Shaping a nanobody against a DUF1330 domain protein

The target was a DUF1330 domain-containing protein from Roseobacteraceae, with this sequence: MSVYVIACLTPDPEQMDAYQTYMATALPLLEKVGGKLSQHFPVGDVVVGEKPTEAIMVVEYPDIAAVHALFDSDEYQQLIPVRDRAFSTYSVSIVS

The starting binder was a nanobody, numbered here sequentially along its chain: QVQLQESGGGLVQAGGSLRLSCTASGRTPSILEIGWFRQAPGKEREFVATVLWPVSYTDYADSVKGRFTISRDNAKNTVYLQMNSLKPEDTAVYYCAASGLIPSSREEEYDYWGQGTQVTVSS

The predicted pose of the binder on its target:
């Protein structure tokens, strides 16, 4: 049973090299475990409250095991330092 | 630092097809979203389609879904917009745009723009 995962990202505009490295590496790893980028949105005008994040990505995985296969992998773990430099906020949650 | 050049516009009869090209040059980032936008006379510029390179993500405006196909040729740094079943309402200047972030359909978030290519669909 497929699951949906939401990523909430705030890129640091002064760290675009890190952003590029992270995204160019992580997105193909996501596809390798059967993940498919379903939608992505830059967050635009705020209607109520404060802007929660700058960008939202919705990814469909074939199951929860595929989510953990990505984020627990050695390849992904090696990206964490560059991820931490690329984004001032970063979160990933299963939403379905 | 990214330059975009559109080509392939022209005059076509309703029901016909046309393929637009957008070639990226200069210092292209490793991940790049390239989108097509169009502006008809007297109207606001609107989103048409987007592709996120290097992965296999594409998206389309509802008004063109099923008729237009966006694709890429990584070896040529070129994105194509295949436009089928064209209607007079598709008449517009078509612009390609690019960003090293993920702007999706939000034109204000695109950093680089081509000059535009005219598409005219006669009834």
């Amino acid at each position: 049973m497929s699951v949906y995962v939401i990523a909430c990202l705030t890129p640091d505009p002064e760290q675009m090299d890190a952003y590029q490295t992270y995204m160019a590496t992580a997105l193909p790893l996501l596809e390798k475990v059967g993940g498919k980028l379903s939608q992505h949105f830059p967050v635009g005008d705020v209607v109520v409250g404060e802007k929660p994040t700058e960008a939202i990505m919705v990814v469909e995985y074939p199951d929860i095991a595929a989510v953990h296969a990505l984020f627990d992998s050695d390849e992904y773990q090696q990206l964490i330092p560059v991820r931490d430099r690329a984004f001032s906020t970063y979160s990933v949650s299963i939403v379905s | 630092q990214v330059q975009l050049q559109e080509s392939g516009g022209g005059l076509v009869q309703a029901g016909g097809s046309l393929r637009l090209s957008c070639t990226a040059s200069g210092r292209t980032p490793s991940i790049l979203e390239i989108g097509w936008f169009r502006q008809a006379p007297g109207k606001e510029r609107e989103f048409v389609a987007t592709v996120l390179w290097p992965v296999s993500y594409t998206d389309y405006a509802d008004s063109v879904k099923g008729r237009f196909t966006i694709s890429r040729d990584n070896a040529k740094n070129t994105v194509y917009l295949q436009m089928n079943s064209l209607k007079p309402e598709d008449t517009a200047v078509y612009y390609c745009a690019a960003s090293g972030l993920i702007p999706s359909s939000r034109e204000e978030e695109y950093d680089y723009w081509g000059q535009g290519t005219q598409v005219t669909v006669s009834s």

The site on the target combined a helical side, including M16, Y19, Q20, M23, A24, L27 and E31, with strand residues, including L9, L37, H40, P42, A55 and M57. Each candidate was made from the best design so far, called the baseline, and compared with it. All structures were modeled, and every effect on binding is a prediction rather than a measurement.

S30Y+R106L was predicted to make a much looser binder than the starting baseline. In CDR1, the S30 backbone had hydrogen-bonded to target Q20, and in CDR3, R106 had rested against target P42. The candidate could not be placed reliably, so neither substitution could be singled out.

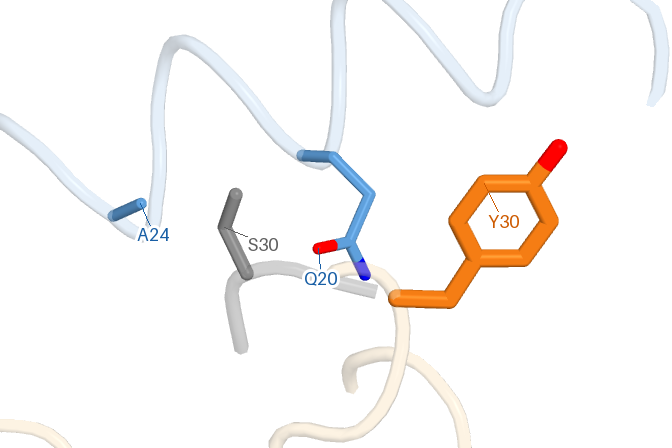
S30Y overlaid on the earlier pose near target Q20 and A24, with the old side chain gray, the new one orange and target residues blue. The close-ups each come from a single predicted structure, whose polar contacts are dashed; the discussion ignores those that don't recur across predictions.

I102P+P103A, both in CDR3, was predicted to disfavor complex formation. P102 kept the contact of isoleucine with target H40 and added A55, while A103 only grazed the target. Elsewhere, binder I31 left target M23 and binder V55 left target P28, although other contacts formed. Moving a rigid proline may have reshaped the loop.

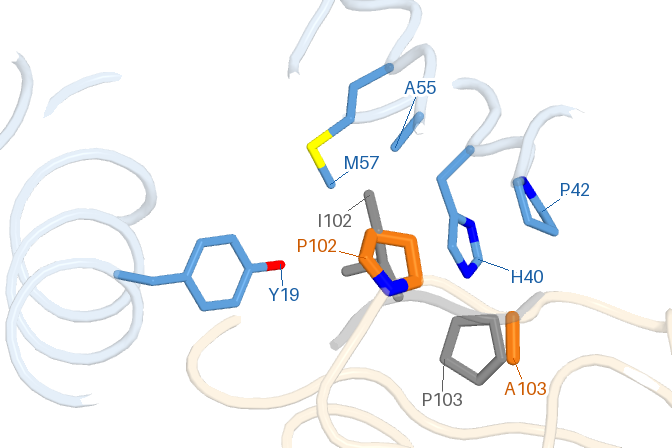
I102P+P103A near target H40, P42 and A55.

I31L+I102T left the modeled hold on the target much looser. I31 in CDR1 had lain against target Q20, M23 and L27, and I102 against H40. No dependable pose emerged. Threonine offers less nonpolar surface and leucine branches differently, so either could have spoiled the fit.

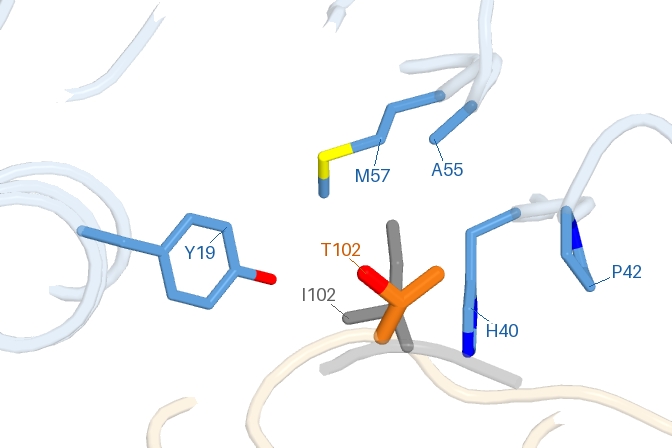
I102T overlaid on the earlier pose near target H40, A55 and M57.

Y57F+G100V+P103A was predicted to make a tighter binder, and became the baseline. In CDR2, F57 met target L37 and H40 as tyrosine had, suggesting that the hydroxyl was dispensable. In CDR3, V100 traded glycine's backbone hydrogen bond to target Q20 for contact with M16, and A103 brushed P42. Binder S30 and I31 also lost their bonds to Q20, while binder L32 settled against target Y19 and M23. Nonpolar packing may have outweighed the lost bonds, though no substitution could take the credit alone.

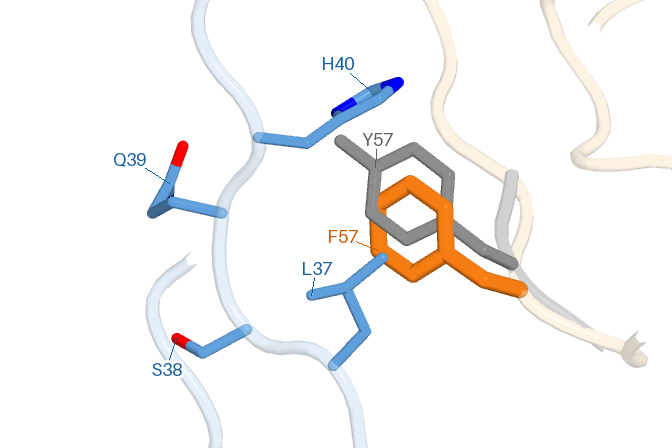
Y57F beside target L37, S38, Q39 and H40.

P54W+L101I+A103F likely disfavored complex formation in the model. In CDR2, W54 kept target A24 but exchanged L27 for P28. I101 kept target Y19 but lost P11 and M16, and F103 reached L37, H40 and M57. The pose shifted, breaking the hydrogen bond from binder E33 to target H40 and pulling binder I102 off H40 and A55. The new rings may have found room at the expense of existing contacts.

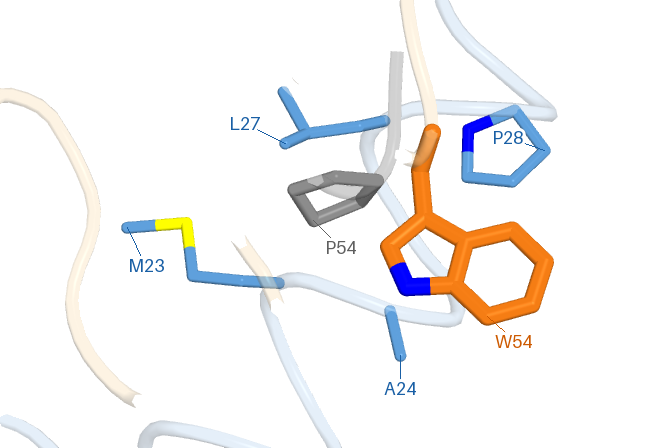
P54W near target A24, L27 and P28.

P29G+E109W left the predicted hold much looser. G29 in CDR1 gained a backbone hydrogen bond to target Q20, which proline had only grazed, and W109 in CDR3 lay against target P42 as glutamate had. However, binder E33 lost its bond to target H40, and binder I102 left target A55. Those losses may have mattered more than the new bond.

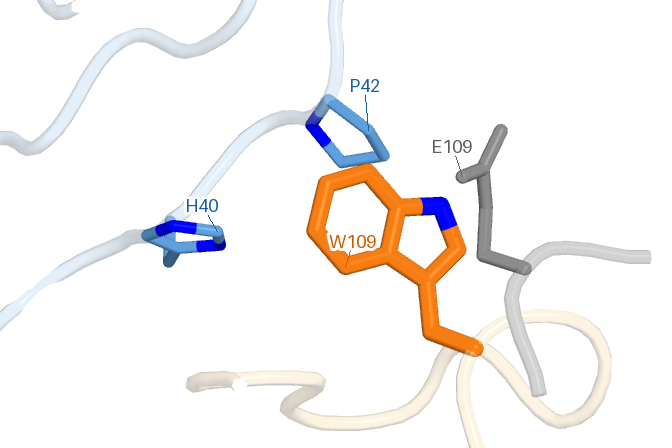
E109W near target H40 and P42.

L101K+E109L was expected to make a looser binder. L101 had nestled among target P11, M16 and Y19, whereas lysine found no stable contact, plausibly because its charge suited that nonpolar patch poorly. L109 still touched target P42, but the pose moved and binder P54 slid from target A24 and L27 to Q20.

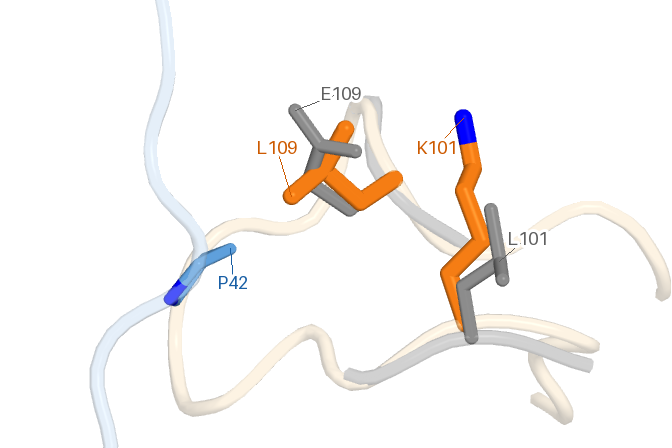
L101K+E109L near target P42, with the old binder overlaid on the new pose.

L52T+F57E+R106H was predicted to strongly disfavor complex formation, and gave no reliable pose. In CDR2, L52 had leaned on target H40 and F57 on L37 and H40, while R106 had met P42. Replacing both hydrophobic side chains with polar ones may have stripped away useful packing around H40.

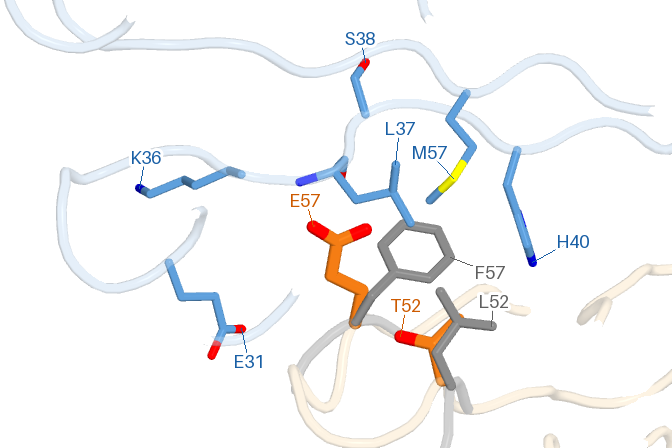
F57E+L52T overlaid on the earlier pose near target L37, S38 and H40.

P54L+I102F left the computed hold tighter, and the pair was carried forward. L54 kept proline's contacts with target A24 and L27 and added M23. F102 kept target H40 and M57 and exchanged A55 for M23, so it spanned strand and helix. Binder E33 also packed against H40, although binder S104 lost a hydrogen bond to that residue's backbone. Two larger hydrophobic side chains converging on M23 probably filled the interface better.

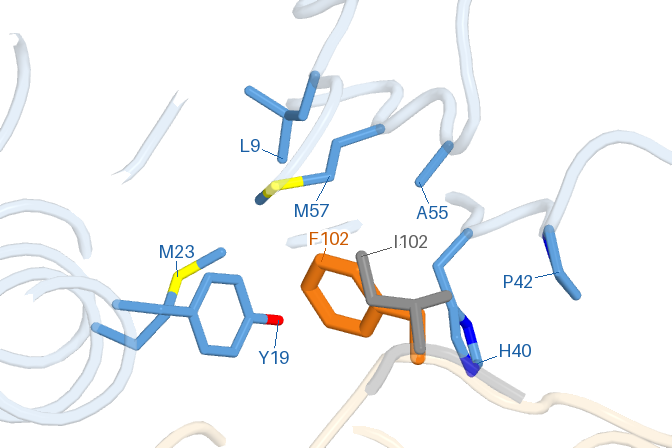
I102F near target M23, H40, A55 and M57.

S56N+S104H was predicted to make the binder neither tighter nor looser, so the baseline stayed. In CDR2, N56 kept the backbone hydrogen bond to target E31 but lost the one made by serine's side chain. In CDR3, H104 kept target H40 and gave up P42. These losses were either minor or offset.

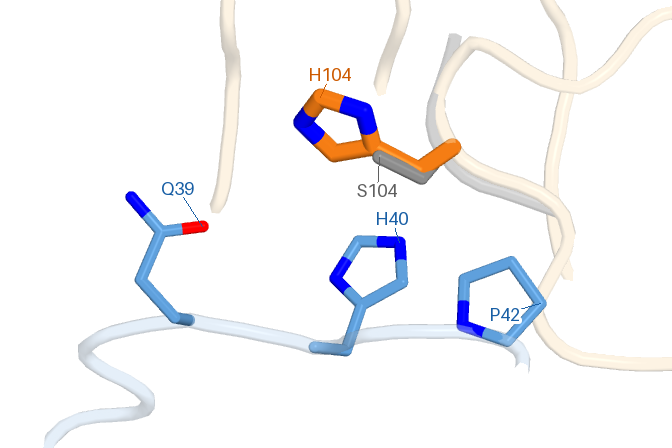
S104H near target Q39, H40 and P42.

L54M+A103Y+S104L was expected to strongly disfavor complex formation. L54 had fitted against target M23, A24 and L27, while A103 and S104 had sat by H40 and P42. Tyrosine and leucine may have crowded that strand, but without a trustworthy pose this remained a guess.

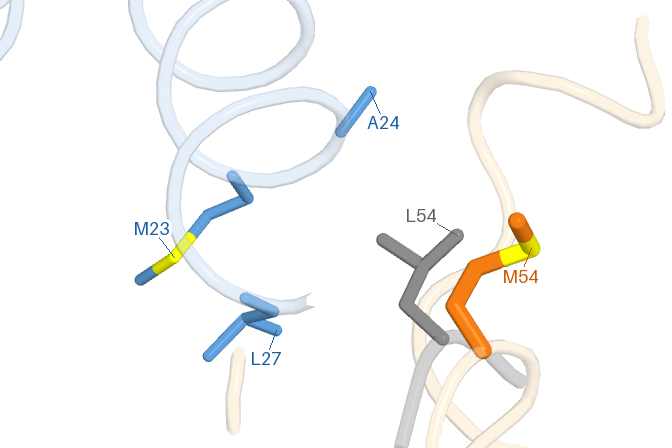
L54M overlaid on the earlier pose near target M23, A24 and L27.

W53R+S104H left the predicted hold tighter, and this candidate became the baseline. Neither tryptophan nor arginine at CDR2 position 53 touched the target consistently, and H104 again kept target H40 without P42. Binder F102 gained target L9, while the side chain of binder S56 lost its bond to target E31. The contacts did not clearly explain the gain. S104H had brought no benefit alongside S56N, which hinted at an indirect role for W53R without isolating it.

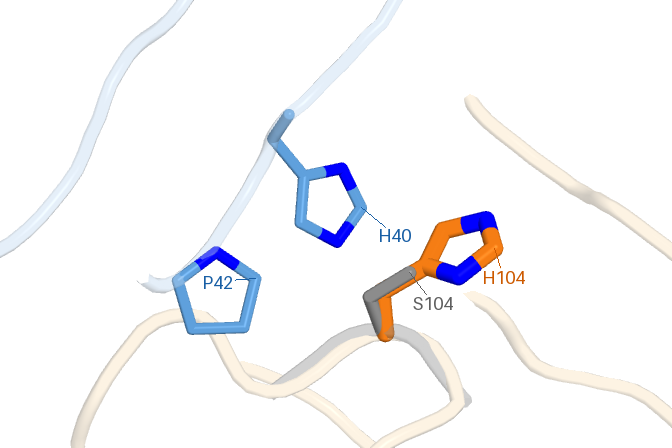
S104H beside target H40 and P42.

R27K+V100I+A103I was predicted to make a much looser binder. K27 in CDR1 lost arginine's faint contact with target Q20. I100 made a backbone hydrogen bond to Q20, which valine had only brushed, and I103 stayed marginal near target H40 and P42. Binder S30 and S56 regained hydrogen bonds, but binder E33 and L52 both came away from target H40. Gains on the helical side apparently could not repay that loss.

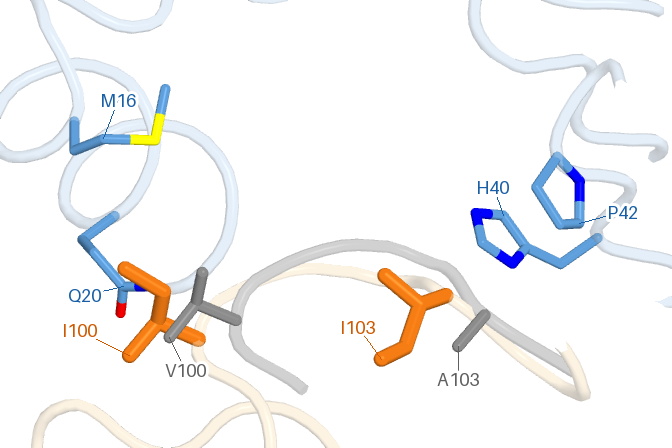
V100I+A103I near target M16, Q20, H40 and P42.

A103R+R106W likely disfavored complex formation strongly in the model. R103, like alanine, only skimmed target H40 and P42, and W106 added G44 to arginine's contact with P42. Despite some gains elsewhere, binder L54 left target M23, F102 left target L9, and E33 stopped packing against target H40. Bulk at the edge may have unsettled the center.

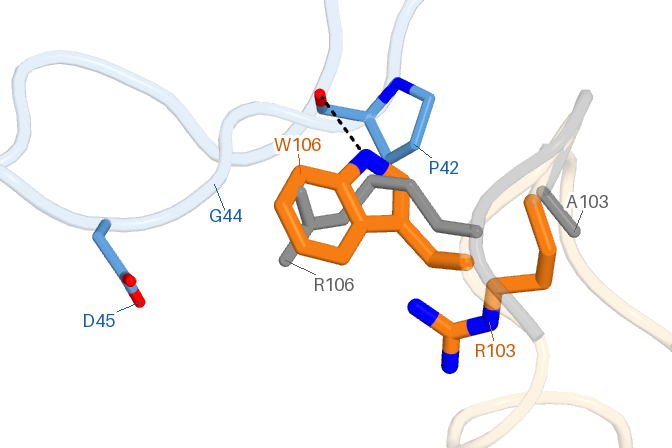
R106W+A103R near target P42, G44 and D45.

E33H+L54V+S56M left the expected hold much looser, with no credible pose. The substitutions removed the CDR1 carboxylate that had bonded to target H40, shortened the side chain lying on target M23, A24 and L27, and put a long nonpolar group where serine's backbone had bonded to target E31. Their effects could not be separated.

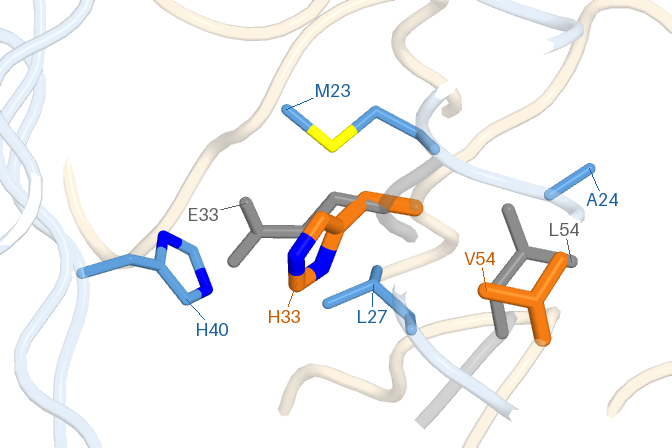
L54V+E33H near target M23, A24, L27 and H40.

R27Y+V100A+H104L was predicted to make a much looser binder, and its placement was uncertain. R27 had just reached target Q20, V100 had grazed M16, Y19 and Q20, and H104 had rested on H40. Both candidates with leucine at 104 fared badly, suggesting that a polar residue suited this spot, though each carried other substitutions.

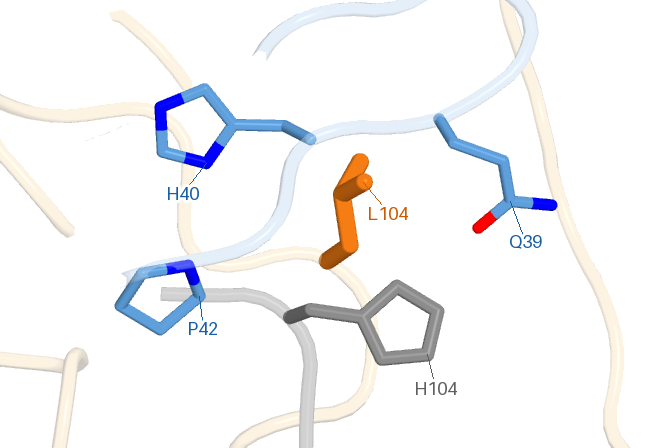
H104L near target Q39, H40 and P42.

F57L+F102Y was predicted to strongly disfavor complex formation. F57 had covered the target strand from L37 to H40, and F102 had sat among target L9, M23, H40 and M57. No reliable pose remained. Leucine lacks a flat ring to lay along the strand, and tyrosine may have pushed a hydroxyl into a largely nonpolar pocket.

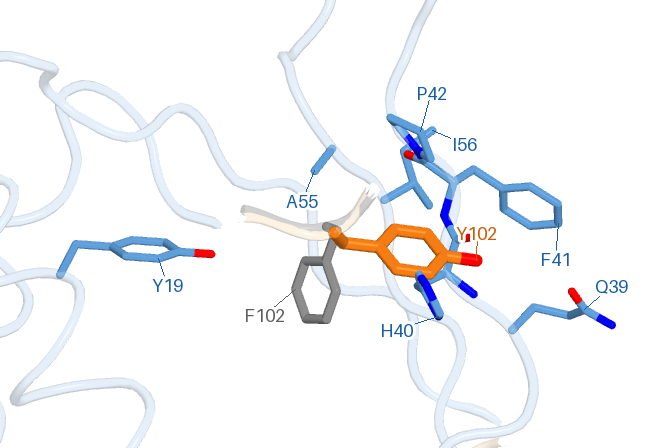
F102Y overlaid on the earlier pose near target Y19, H40 and A55.

L32I+V55T left the modeled hold looser. I32 in CDR1 packed against target Y19 and M23, where leucine had only brushed Y19 and L27, and binder S56 regained its side-chain bond to target E31. In CDR2, however, T55 kept target L27 but lost valine's contacts with E31 and L37. Swapping a methyl for a hydroxyl may have weakened packing between helix and strand.

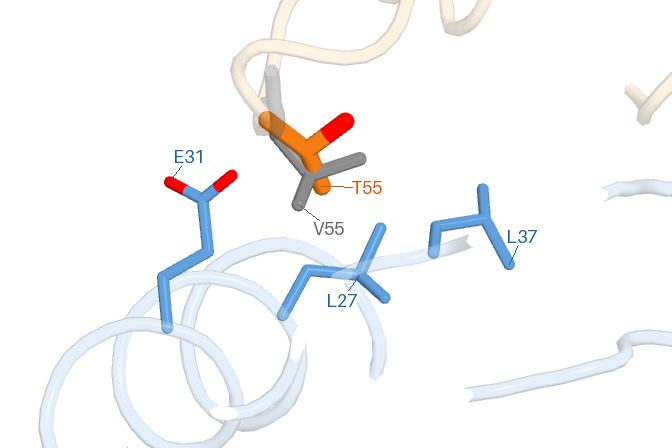
V55T near target L27, E31 and L37.

E33P+F102V was expected to make a much looser binder, and could not be positioned with confidence. Proline could not reproduce the glutamate's hydrogen bond to target H40, and valine was probably too short to span target L9, M23, H40 and M57 as phenylalanine had.

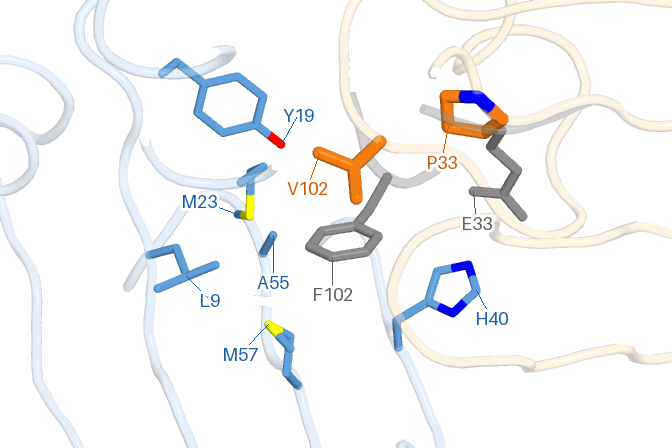
F102V+E33P overlaid on the earlier pose near target L9, M23, H40 and M57.

The best design overall carried W53R+P54L+Y57F+G100V+P103A+I102F+S104H. It had a confidently modeled interface and was predicted to bind far better than the start. Its sequence was: QVQLQESGGGLVQAGGSLRLSCTASGRTPSILEIGWFRQAPGKEREFVATVLRLVSFTDYADSVKGRFTISRDNAKNTVYLQMNSLKPEDTAVYYCAASVLFAHSREEEYDYWGQGTQVTVSS

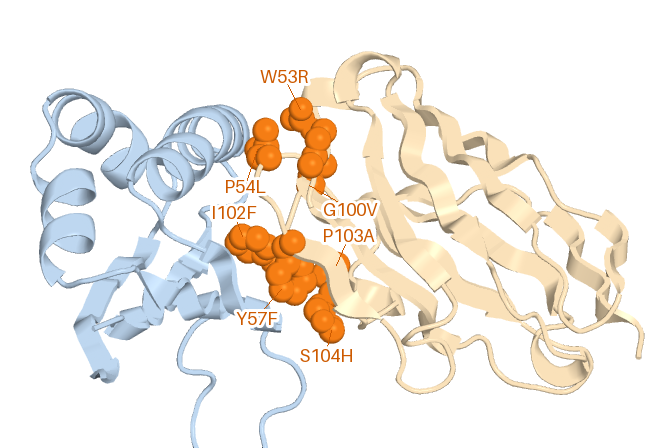
The final complex, with the target pale blue, the binder pale orange and side chains that differ from the start as orange spheres.

The predictions favored a binder that surrounded target H40, with E33 supplying a hydrogen bond and L52, F57, F102 and H104 supplying packing. They favored phenylalanine at 57 along the strand and at 102 in the pocket lined by target L9, M23 and M57. Against the helical side, they favored aliphatic residues: L54 on target M23, A24 and L27, V55 between target L27 and L37, and L101 on target P11 and Y19. The S56 backbone bonded to target E31, and R106 and E109 rested on target P42.

Because substitutions always came in groups, these preferences were inferences. The changes to avoid appeared to be polar or charged groups at binder positions 52, 55, 57 and 101, a small or hydroxyl-bearing residue at 102, bulk at 103 and leucine at 104. Hydrogen bonds to target Q20 seemed expendable, whereas every candidate that lost the bond from binder E33 to target H40 was predicted to bind less well.